# Designing a minibinder for the Vibrio vulnificus DUF6795 domain-containing protein

Target sequence: MDIFKQKTYDLTPKIHGRIFNHGILAANIEVTLEISALNDTKELKAYTNQNGEFFFEAVSISTIKTPSIFDPKMVSTSLSIKRDLEYKYLWRSYLPGYSIFTFMSENLSNLTCDINSKEKYFIFDAKKKDHDGYEVHTICDLHGALESGYIEN

Starting binder sequence: MSEAMEKLVLVFAKAYLRSGLYNPKIKYRIKRVYPPSDEYPGSIEISLINPEGNSISLIVSEEDILSMSRKELLAKLVEELREKRGEL

Structure prediction before any mutation:
């Protein structure tokens, strides 16, 4: 146990997205980023500008505390907008470890979404035998997935 | 972390997303319950707790976790989560 060393747990990368409404750039949309990890929940908000763009800085936690043996080492990430009485999810994931996957940083750095699109699942390669891949649910267009499809309700 | 626990955590992550219950404001806990004995291999409980304190629990034996395929375990967890979603 390294009781004298600070450790950094990366939760989310920098996020840069653009929101459309029926193909037209959507300004002044409130976007909520919610992150749960290390027995804590963070909520951040951003608004789209006149070009439909929104931004979040990378989020990490630095601590000298070793996670509990009961900590599942999972990061829950939700990027959403509220429209009328429902949420539209620009990103939903529940991923293992406290480091950021390449598919996550690459897609979140240039996220393109139309709020009228149906939610899809995307499965990314875990590069491990007998692993079903990492799954993300989103209305947005993602790249680099092994498989994608529409979510049945 | 045991082999059963590691497998369960990964499969649960996918099941949680697919169940339609995913909400970052819900806390969850995973712990071993009913420690192994000569008669029982032990079980693991997953609890989901909303901000108001309402909760649901799923309990899966370690034997089932290890003997079921990932696809079978995924289907089981999704079905159980969906059956209990009205309680959150």
């Amino acid at each position: 146990m390294d009781i004298f060393k600070q450790k950094t747990y990366d939760l989310t990368p920098k996020i840069h997205g653009r929101i459309f409404n029926h193909g037209i750039l959507a300004a002044n949309i409130e976007v909520t980023l919610e992150i749960s990890a290390l027995n804590d929940t963070k909520e951040l908000k951003a608004y789209t500008n006149q070009n439909g763009e929104f931004f979040f800085e990378a989020v990490s936690i630095s601590t000298i505390k070793t996670p509990s043996i009961f900590d599942p080492k999972m990061v829950s990430t939700s990027l959403s907008i509220k429209r009328d009485l429902e949420y539209k999810y620009l990103w939903r994931s529940y991923l293992p470890g406290y480091s950021i996957f390449t598919f996550m940083s690459e897609n979140l750095s240039n996220l393109t979404c139309d709020i009228n699109s149906k939610e899809k699942y995307f499965i990314f390669d875990a590069k491990k035998k007998d692993h079903d891949g990492y799954e993300v649910h989103t209305i947005c267009d993602l790249h680099g997935a092994l498989e994608s499809g529409y979510i049945e309700n | 972390m045991s082999e059963a626990m590691e497998k369960l955590v990964l499969v649960f992550a996918k099941a949680y997303l697919r169940s339609g219950l995913y909400n970052p404001k819900i806390k969850y806990r995973i712990k071993r319950v009913y420690p192994p004995s000569d008669e029982y291999p032990g079980s693991i409980e997953i609890s989901l707790i909303n901000p108001e304190g309402n909760s649901i629990s799923l309990i899966v034996s370690e034997e089932d976790i290890l003997s079921m395929s990932r696809k079978e375990l995924l289907a089981k967890l999704v079905e159980e989560l969906r059956e209990k979603r009205g309680e959150l």

All structures and binding effects here are predicted by computation, and none is measured by experiment.

## The first helix

Problem: The binder's Arg18 forms a salt bridge with the target's Glu135. What does Arg18→Glu do?

Solution: Predicted binding is greatly reduced, so the starting design remains the parent sequence, the one on which the next change is made. The model cannot place the variant reliably. The likely cause is that an attraction becomes a repulsion between two negative charges.

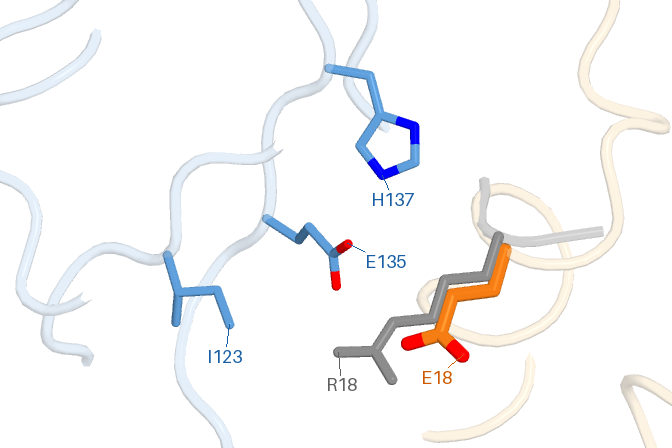
Arg18→Glu, with the old side chain in gray, the new one in orange and the target's Ile123, Glu135 and His137 in blue. Here and below, any dashes link polar atoms that lie close in one sampled model; some don't hold up in repeat predictions, and the text doesn't count them.

Problem: The binder's Ala13 rests against the target's Tyr94. How does Ala13→Val fare?

Solution: The variant is far less likely to bind, by the model, and is dropped. No dependable complex emerges. Valine's branched side chain probably needs more room than there is beside the tyrosine ring.

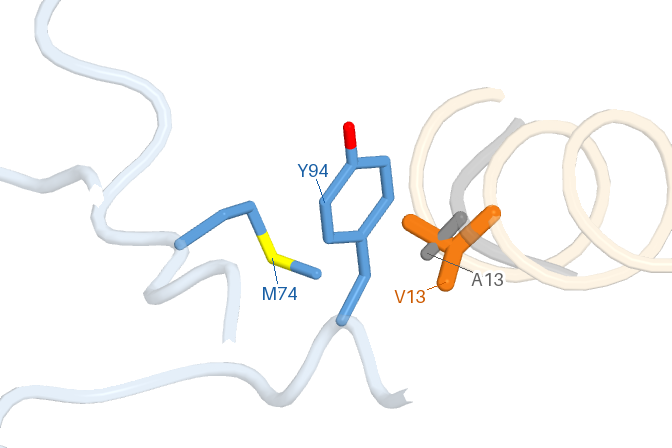
Ala13→Val beside the target's Met74 and Tyr94.

Problem: The binder's Leu17 lies against the target's Arg92, Ser93 and Glu135. What follows from Leu17→Gln?

Solution: The change is predicted to be very harmful, and leucine stays. The binder's placement becomes uncertain. Even charged residues offer nonpolar carbon surfaces, which leucine may cover better than a polar amide does.

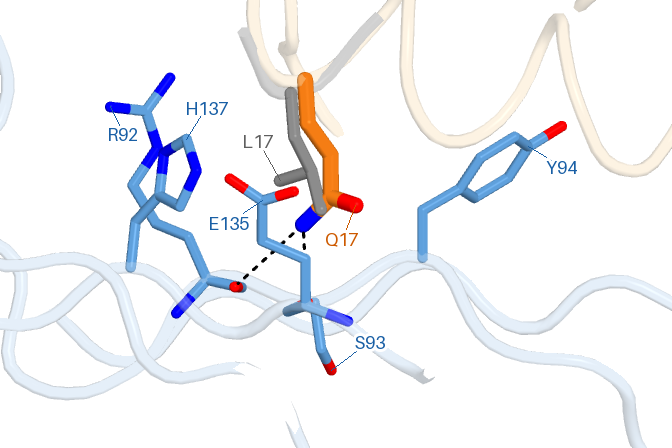
Leu17→Gln among the target's Arg92, Ser93, Tyr94, Glu135 and His137.

Problem: The parent sequence still pairs Arg18 with the target's Glu135. What is the effect of Arg18→Ala?

Solution: Predicted binding is reduced, and the change is not kept. There is no trustworthy structure to inspect, but this parent seems to depend on the salt bridge. Removing the charge costs less than reversing it, plausibly because alanine adds no repulsion.

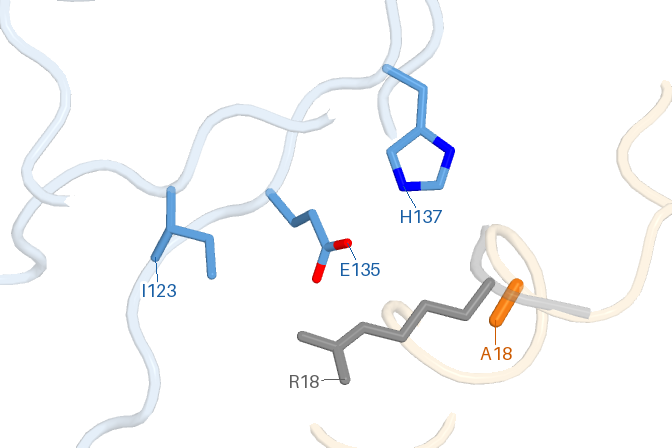
Arg18→Ala near the target's Ile123, Glu135 and His137.

## The first strand

Problem: The binder's Ile30 only grazes Phe70 and Pro72 in a target loop. What happens with Ile30→Arg?

Solution: Predicted binding is greatly improved, and this variant becomes the parent sequence. Arg30 settles against the target's Phe70, perhaps because its long chain and flat, charged tip suit an aromatic ring.

The binder also shifts. Its Leu17 and Leu21 backbones form hydrogen bonds with the target's Arg92, and its Asn23 meets the target's Glu34. Meanwhile, its Tyr22 gives up contacts with the target's Ser76, Thr77 and Arg92. The benefit may therefore come partly from the overall repositioning.

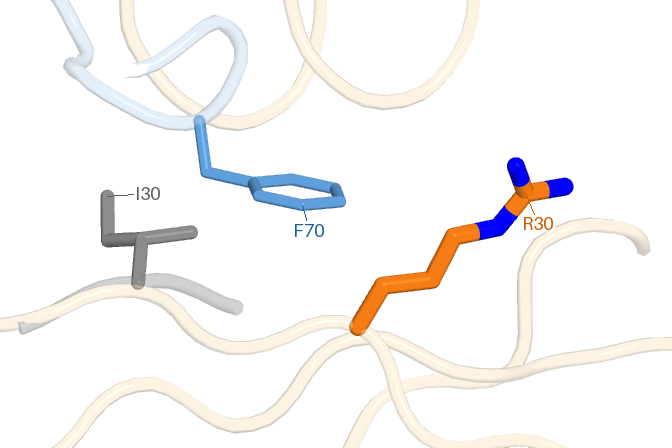
Ile30→Arg beside the target's Phe70, with the old binder overlaid on the new placement.

## The first helix and the loop after it

Problem: In the parent sequence, now carrying Arg30, Tyr16 leans on the target's Tyr94. How does Tyr16→His affect binding?

Solution: By the model, the variant is much less likely to bind, so it is set aside. His16 still touches the target's Tyr94, but the binder's Phe12 no longer does. A smaller, more polar ring may support this aromatic cluster poorly.

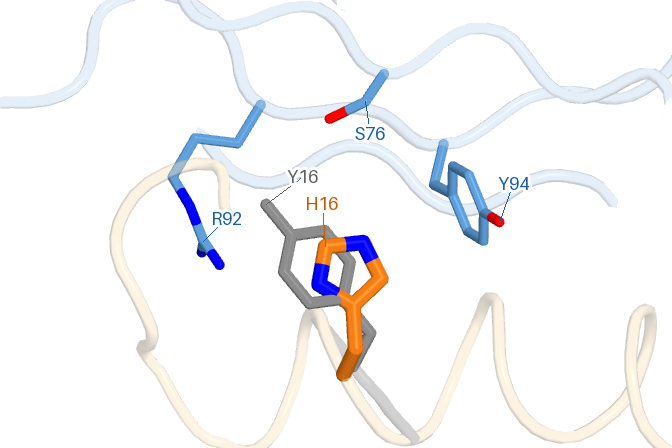
Tyr16→His with the target's Ser76, Arg92 and Tyr94.

Problem: Pro24, in the binder's loop, has no lasting target contact in this parent. What does Pro24→Arg bring?

Solution: It is predicted to be harmful, and proline stays. Arg24 reaches the target's Tyr87 and the binder moves, bringing its Arg29 to the target's Ser76 and Tyr94. However, its Met1 and Tyr28 leave the target's Pro72, and its Ile26 leaves the target's Tyr94. Proline's rigidity may hold the loop in a shape worth more than the new contacts.

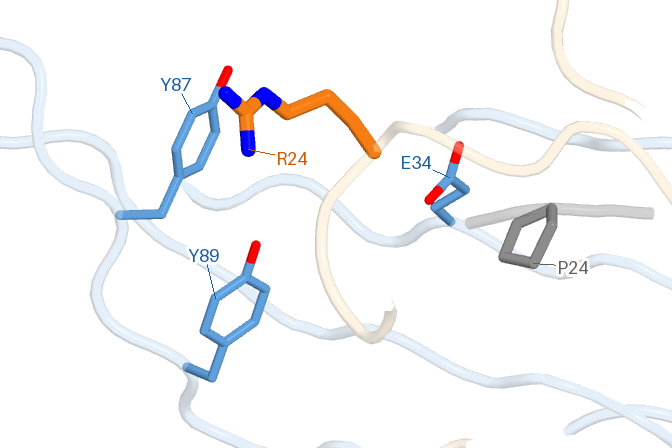
Pro24→Arg near the target's Glu34, Tyr87 and Tyr89, with the old binder superimposed on the new placement.

Problem: The binder's Leu21, in the same loop, hydrogen-bonds through its backbone to the target's Arg92. What is the result of Leu21→Glu?

Solution: Predicted binding is sharply reduced, and the parent sequence stands. Glu21 makes no consistent target contact, despite being opposite in charge to Arg92, and the binder's Met1 loses the target's Pro72. Leucine may help position the backbone for its hydrogen bond.

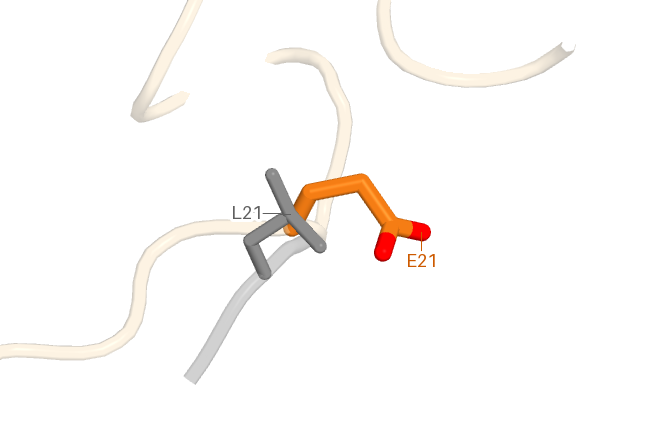
Leu21→Glu, with no target residue close enough to be drawn.

Problem: On the first helix, the binder's Val9 touches the target's Pro72 and Met74. How does Val9→Leu turn out?

Solution: This step is predicted to be very harmful and is discarded. Leu9 touches the same residues, but the binder shifts. Its Tyr22 regains earlier contacts, while its Lys14 loses a salt bridge to the target's Glu135 and its Leu17 loses the backbone bond to the target's Arg92. The longer side chain may push the helix out of position.

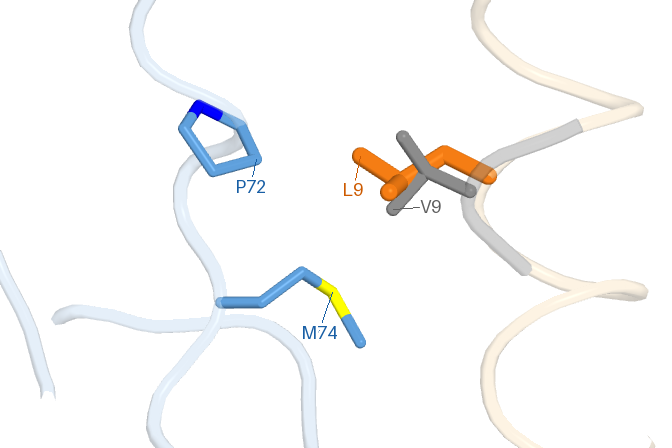
Val9→Leu beside the target's Pro72 and Met74.

Problem: The binder's Tyr16 still sits against the target's Tyr94. What does Tyr16→Phe, which removes the hydroxyl, do?

Solution: Predicted binding is essentially unchanged, and the parent sequence keeps tyrosine. Phe16 preserves the Tyr94 contact, and the binder's Tyr22 gains one with the target's Glu34. Together with the histidine result, this suggests that the six-membered ring matters more than the hydroxyl.

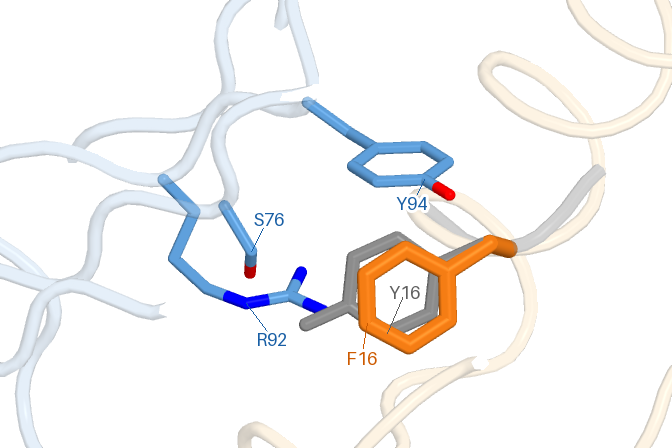
Tyr16→Phe with the target's Ser76, Arg92 and Tyr94.

Problem: The binder's Leu17 now contacts the target's Arg92, Ser93, Glu135 and His137, and its backbone bonds to Arg92. What comes of Leu17→Ile?

Solution: The model makes this variant far less likely to bind, and it is dropped. No reliable arrangement is found. Isoleucine is also hydrophobic but branches closer to the backbone, so the site appears to need leucine's shape as well as its nonpolar character.

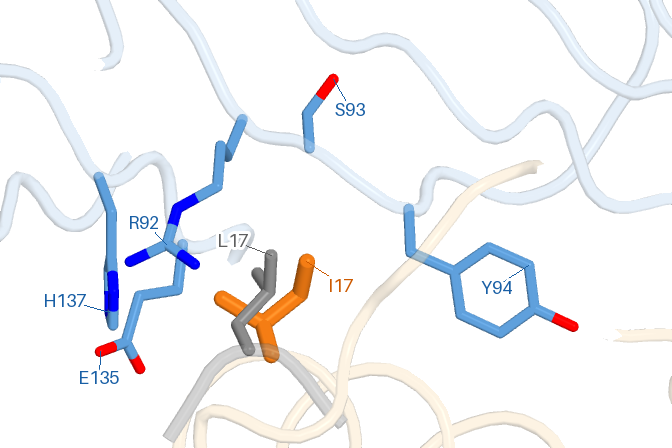
Leu17→Ile among the target's Arg92, Ser93, Tyr94, Glu135 and His137.

Problem: The binder's Arg18 retains its salt bridge to the target's Glu135. What does Arg18→Ala do in the parent carrying Arg30?

Solution: Here it is predicted to be helpful, and Ala18 joins Arg30 in the parent sequence. Alanine only brushes the target's His137. The binder's Tyr16 gains a backbone hydrogen bond to the target's Arg92, while its Phe12 leaves the target's Tyr94.

The same change reduces predicted binding in the starting design. One possible explanation is that the repositioned binder also pairs Lys14 with the target's Glu135, making Arg18 dispensable, and a smaller residue lets the helix settle.

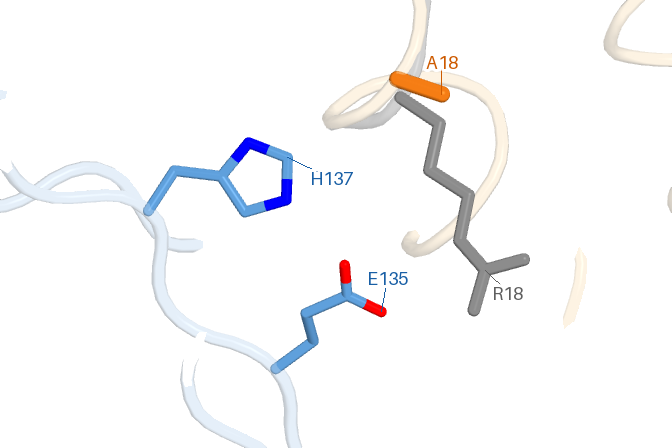
Arg18→Ala near the target's Glu135 and His137.

Problem: The binder's Tyr16 now contacts both Tyr94 and Arg92 of the target. How does Tyr16→Leu fare?

Solution: Predicted binding is strongly reduced, so tyrosine remains. Leu16 touches Tyr94 but lacks the backbone bond to Arg92. The binder's Tyr28 also loses its hydrogen bond to the target's Tyr94, and its Asn23 stops resting on the target's Glu34. The variants at position 16 point to a need for a large aromatic ring, beyond simple hydrophobicity.

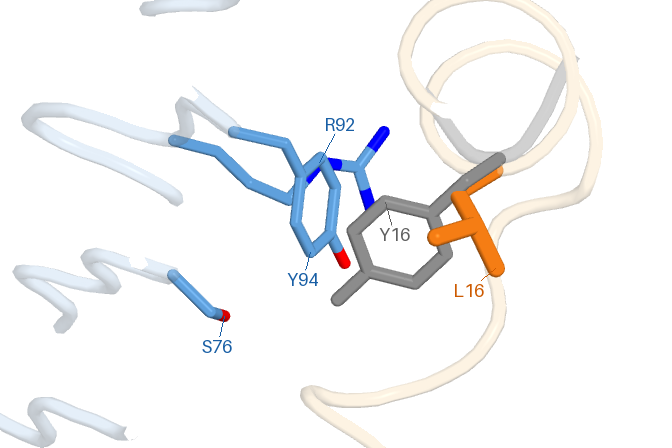
Tyr16→Leu with the target's Ser76, Arg92 and Tyr94.

## The third helix and the first strand

Problem: Arg70, on the binder's third helix, touches the target's Asp130, hydrogen-bonds to that residue's backbone and forms a salt bridge with the target's Asp132. What follows from Arg70→Asp?

Solution: The variant is less likely to bind, by the model, and is not kept. Asp70 has no stable target contact, probably because a short, negative side chain is a poor match for this acidic loop. The binder's Lys14 switches from the target's Glu135 to Asp132, and its Leu17 loses the target's His137.

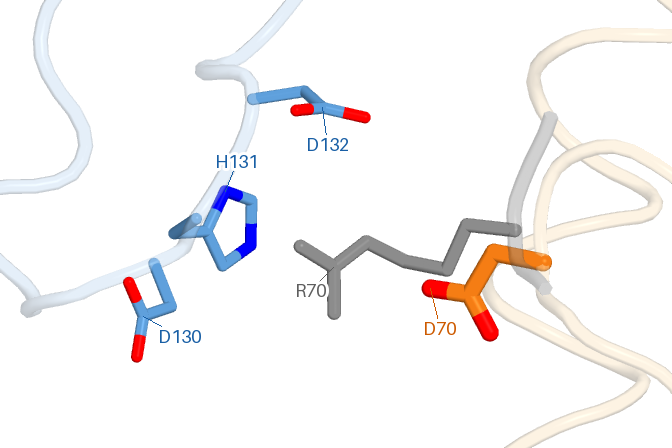
Arg70→Asp beside the target's Asp130, His131 and Asp132.

Problem: Lys31, on the binder's first strand, makes no persistent target contact. What is the effect of Lys31→Leu?

Solution: The change is predicted to be very harmful, and lysine stays. Leu31 meets the target's Pro72, but the binder shifts, and its Tyr16 and Leu17 lose their backbone bonds to the target's Arg92. A new salt bridge from the binder's Lys25 to the target's Glu43 apparently does not compensate. The added hydrophobic contact may draw the binder into a poorer orientation.

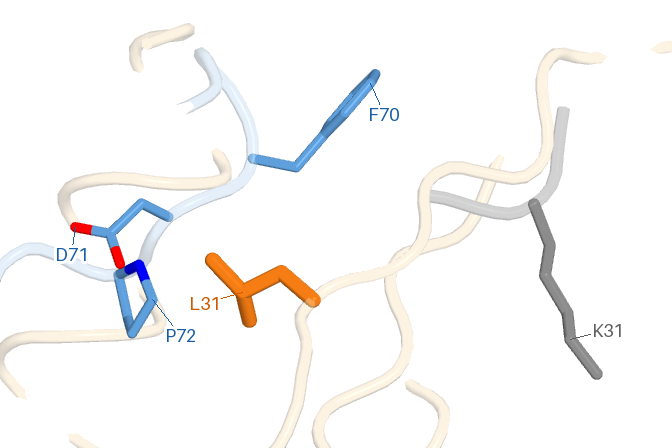
Lys31→Leu near the target's Phe70, Asp71 and Pro72, with the old binder overlaid on the new placement.

## The whole interface

The best design combines Ile30→Arg and Arg18→Ala, and its predicted binding is greatly improved over the start.

Final binder sequence: MSEAMEKLVLVFAKAYLASGLYNPKIKYRRKRVYPPSDEYPGSIEISLINPEGNSISLIVSEEDILSMSRKELLAKLVEELREKRGEL

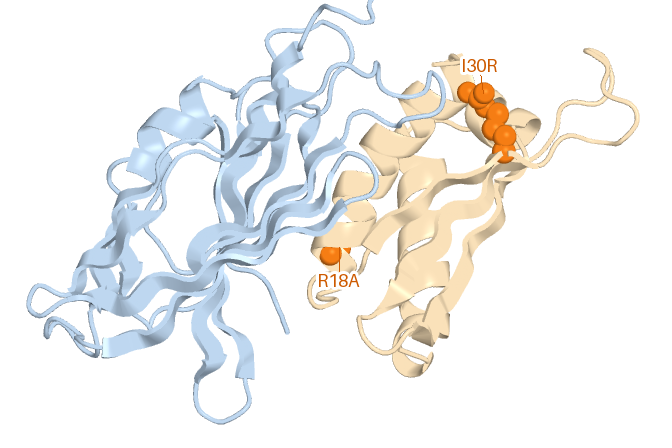
The final complex, with the target in pale blue, the binder in pale orange and the changed side chains, Ala18 and Arg30, as orange spheres.

The predictions favor a binder that surrounds the target's Tyr94 with a small Ala13 and a tyrosine or phenylalanine at position 16, joined by Ile26 and Tyr28. They also favor Val9 against the target's Met74, Leu17 against its Arg92, Ser93, Glu135 and His137, and backbone hydrogen bonds from binder positions 16, 17 and 21 to that Arg92. Arginine suits binder position 30, beside the target's Phe70, and binder position 70, beside the acidic loop. Alanine is favored at position 18 only with Arg30 present, where the binder's Lys14 pairs with the target's Glu135.

The predictions argue against acidic residues at binder positions 18, 21 and 70, larger side chains at 9 and 13, and replacing Leu17 or Pro24. They also disfavor gaining a contact, as at 24 or 31, at the cost of the surrounding interface.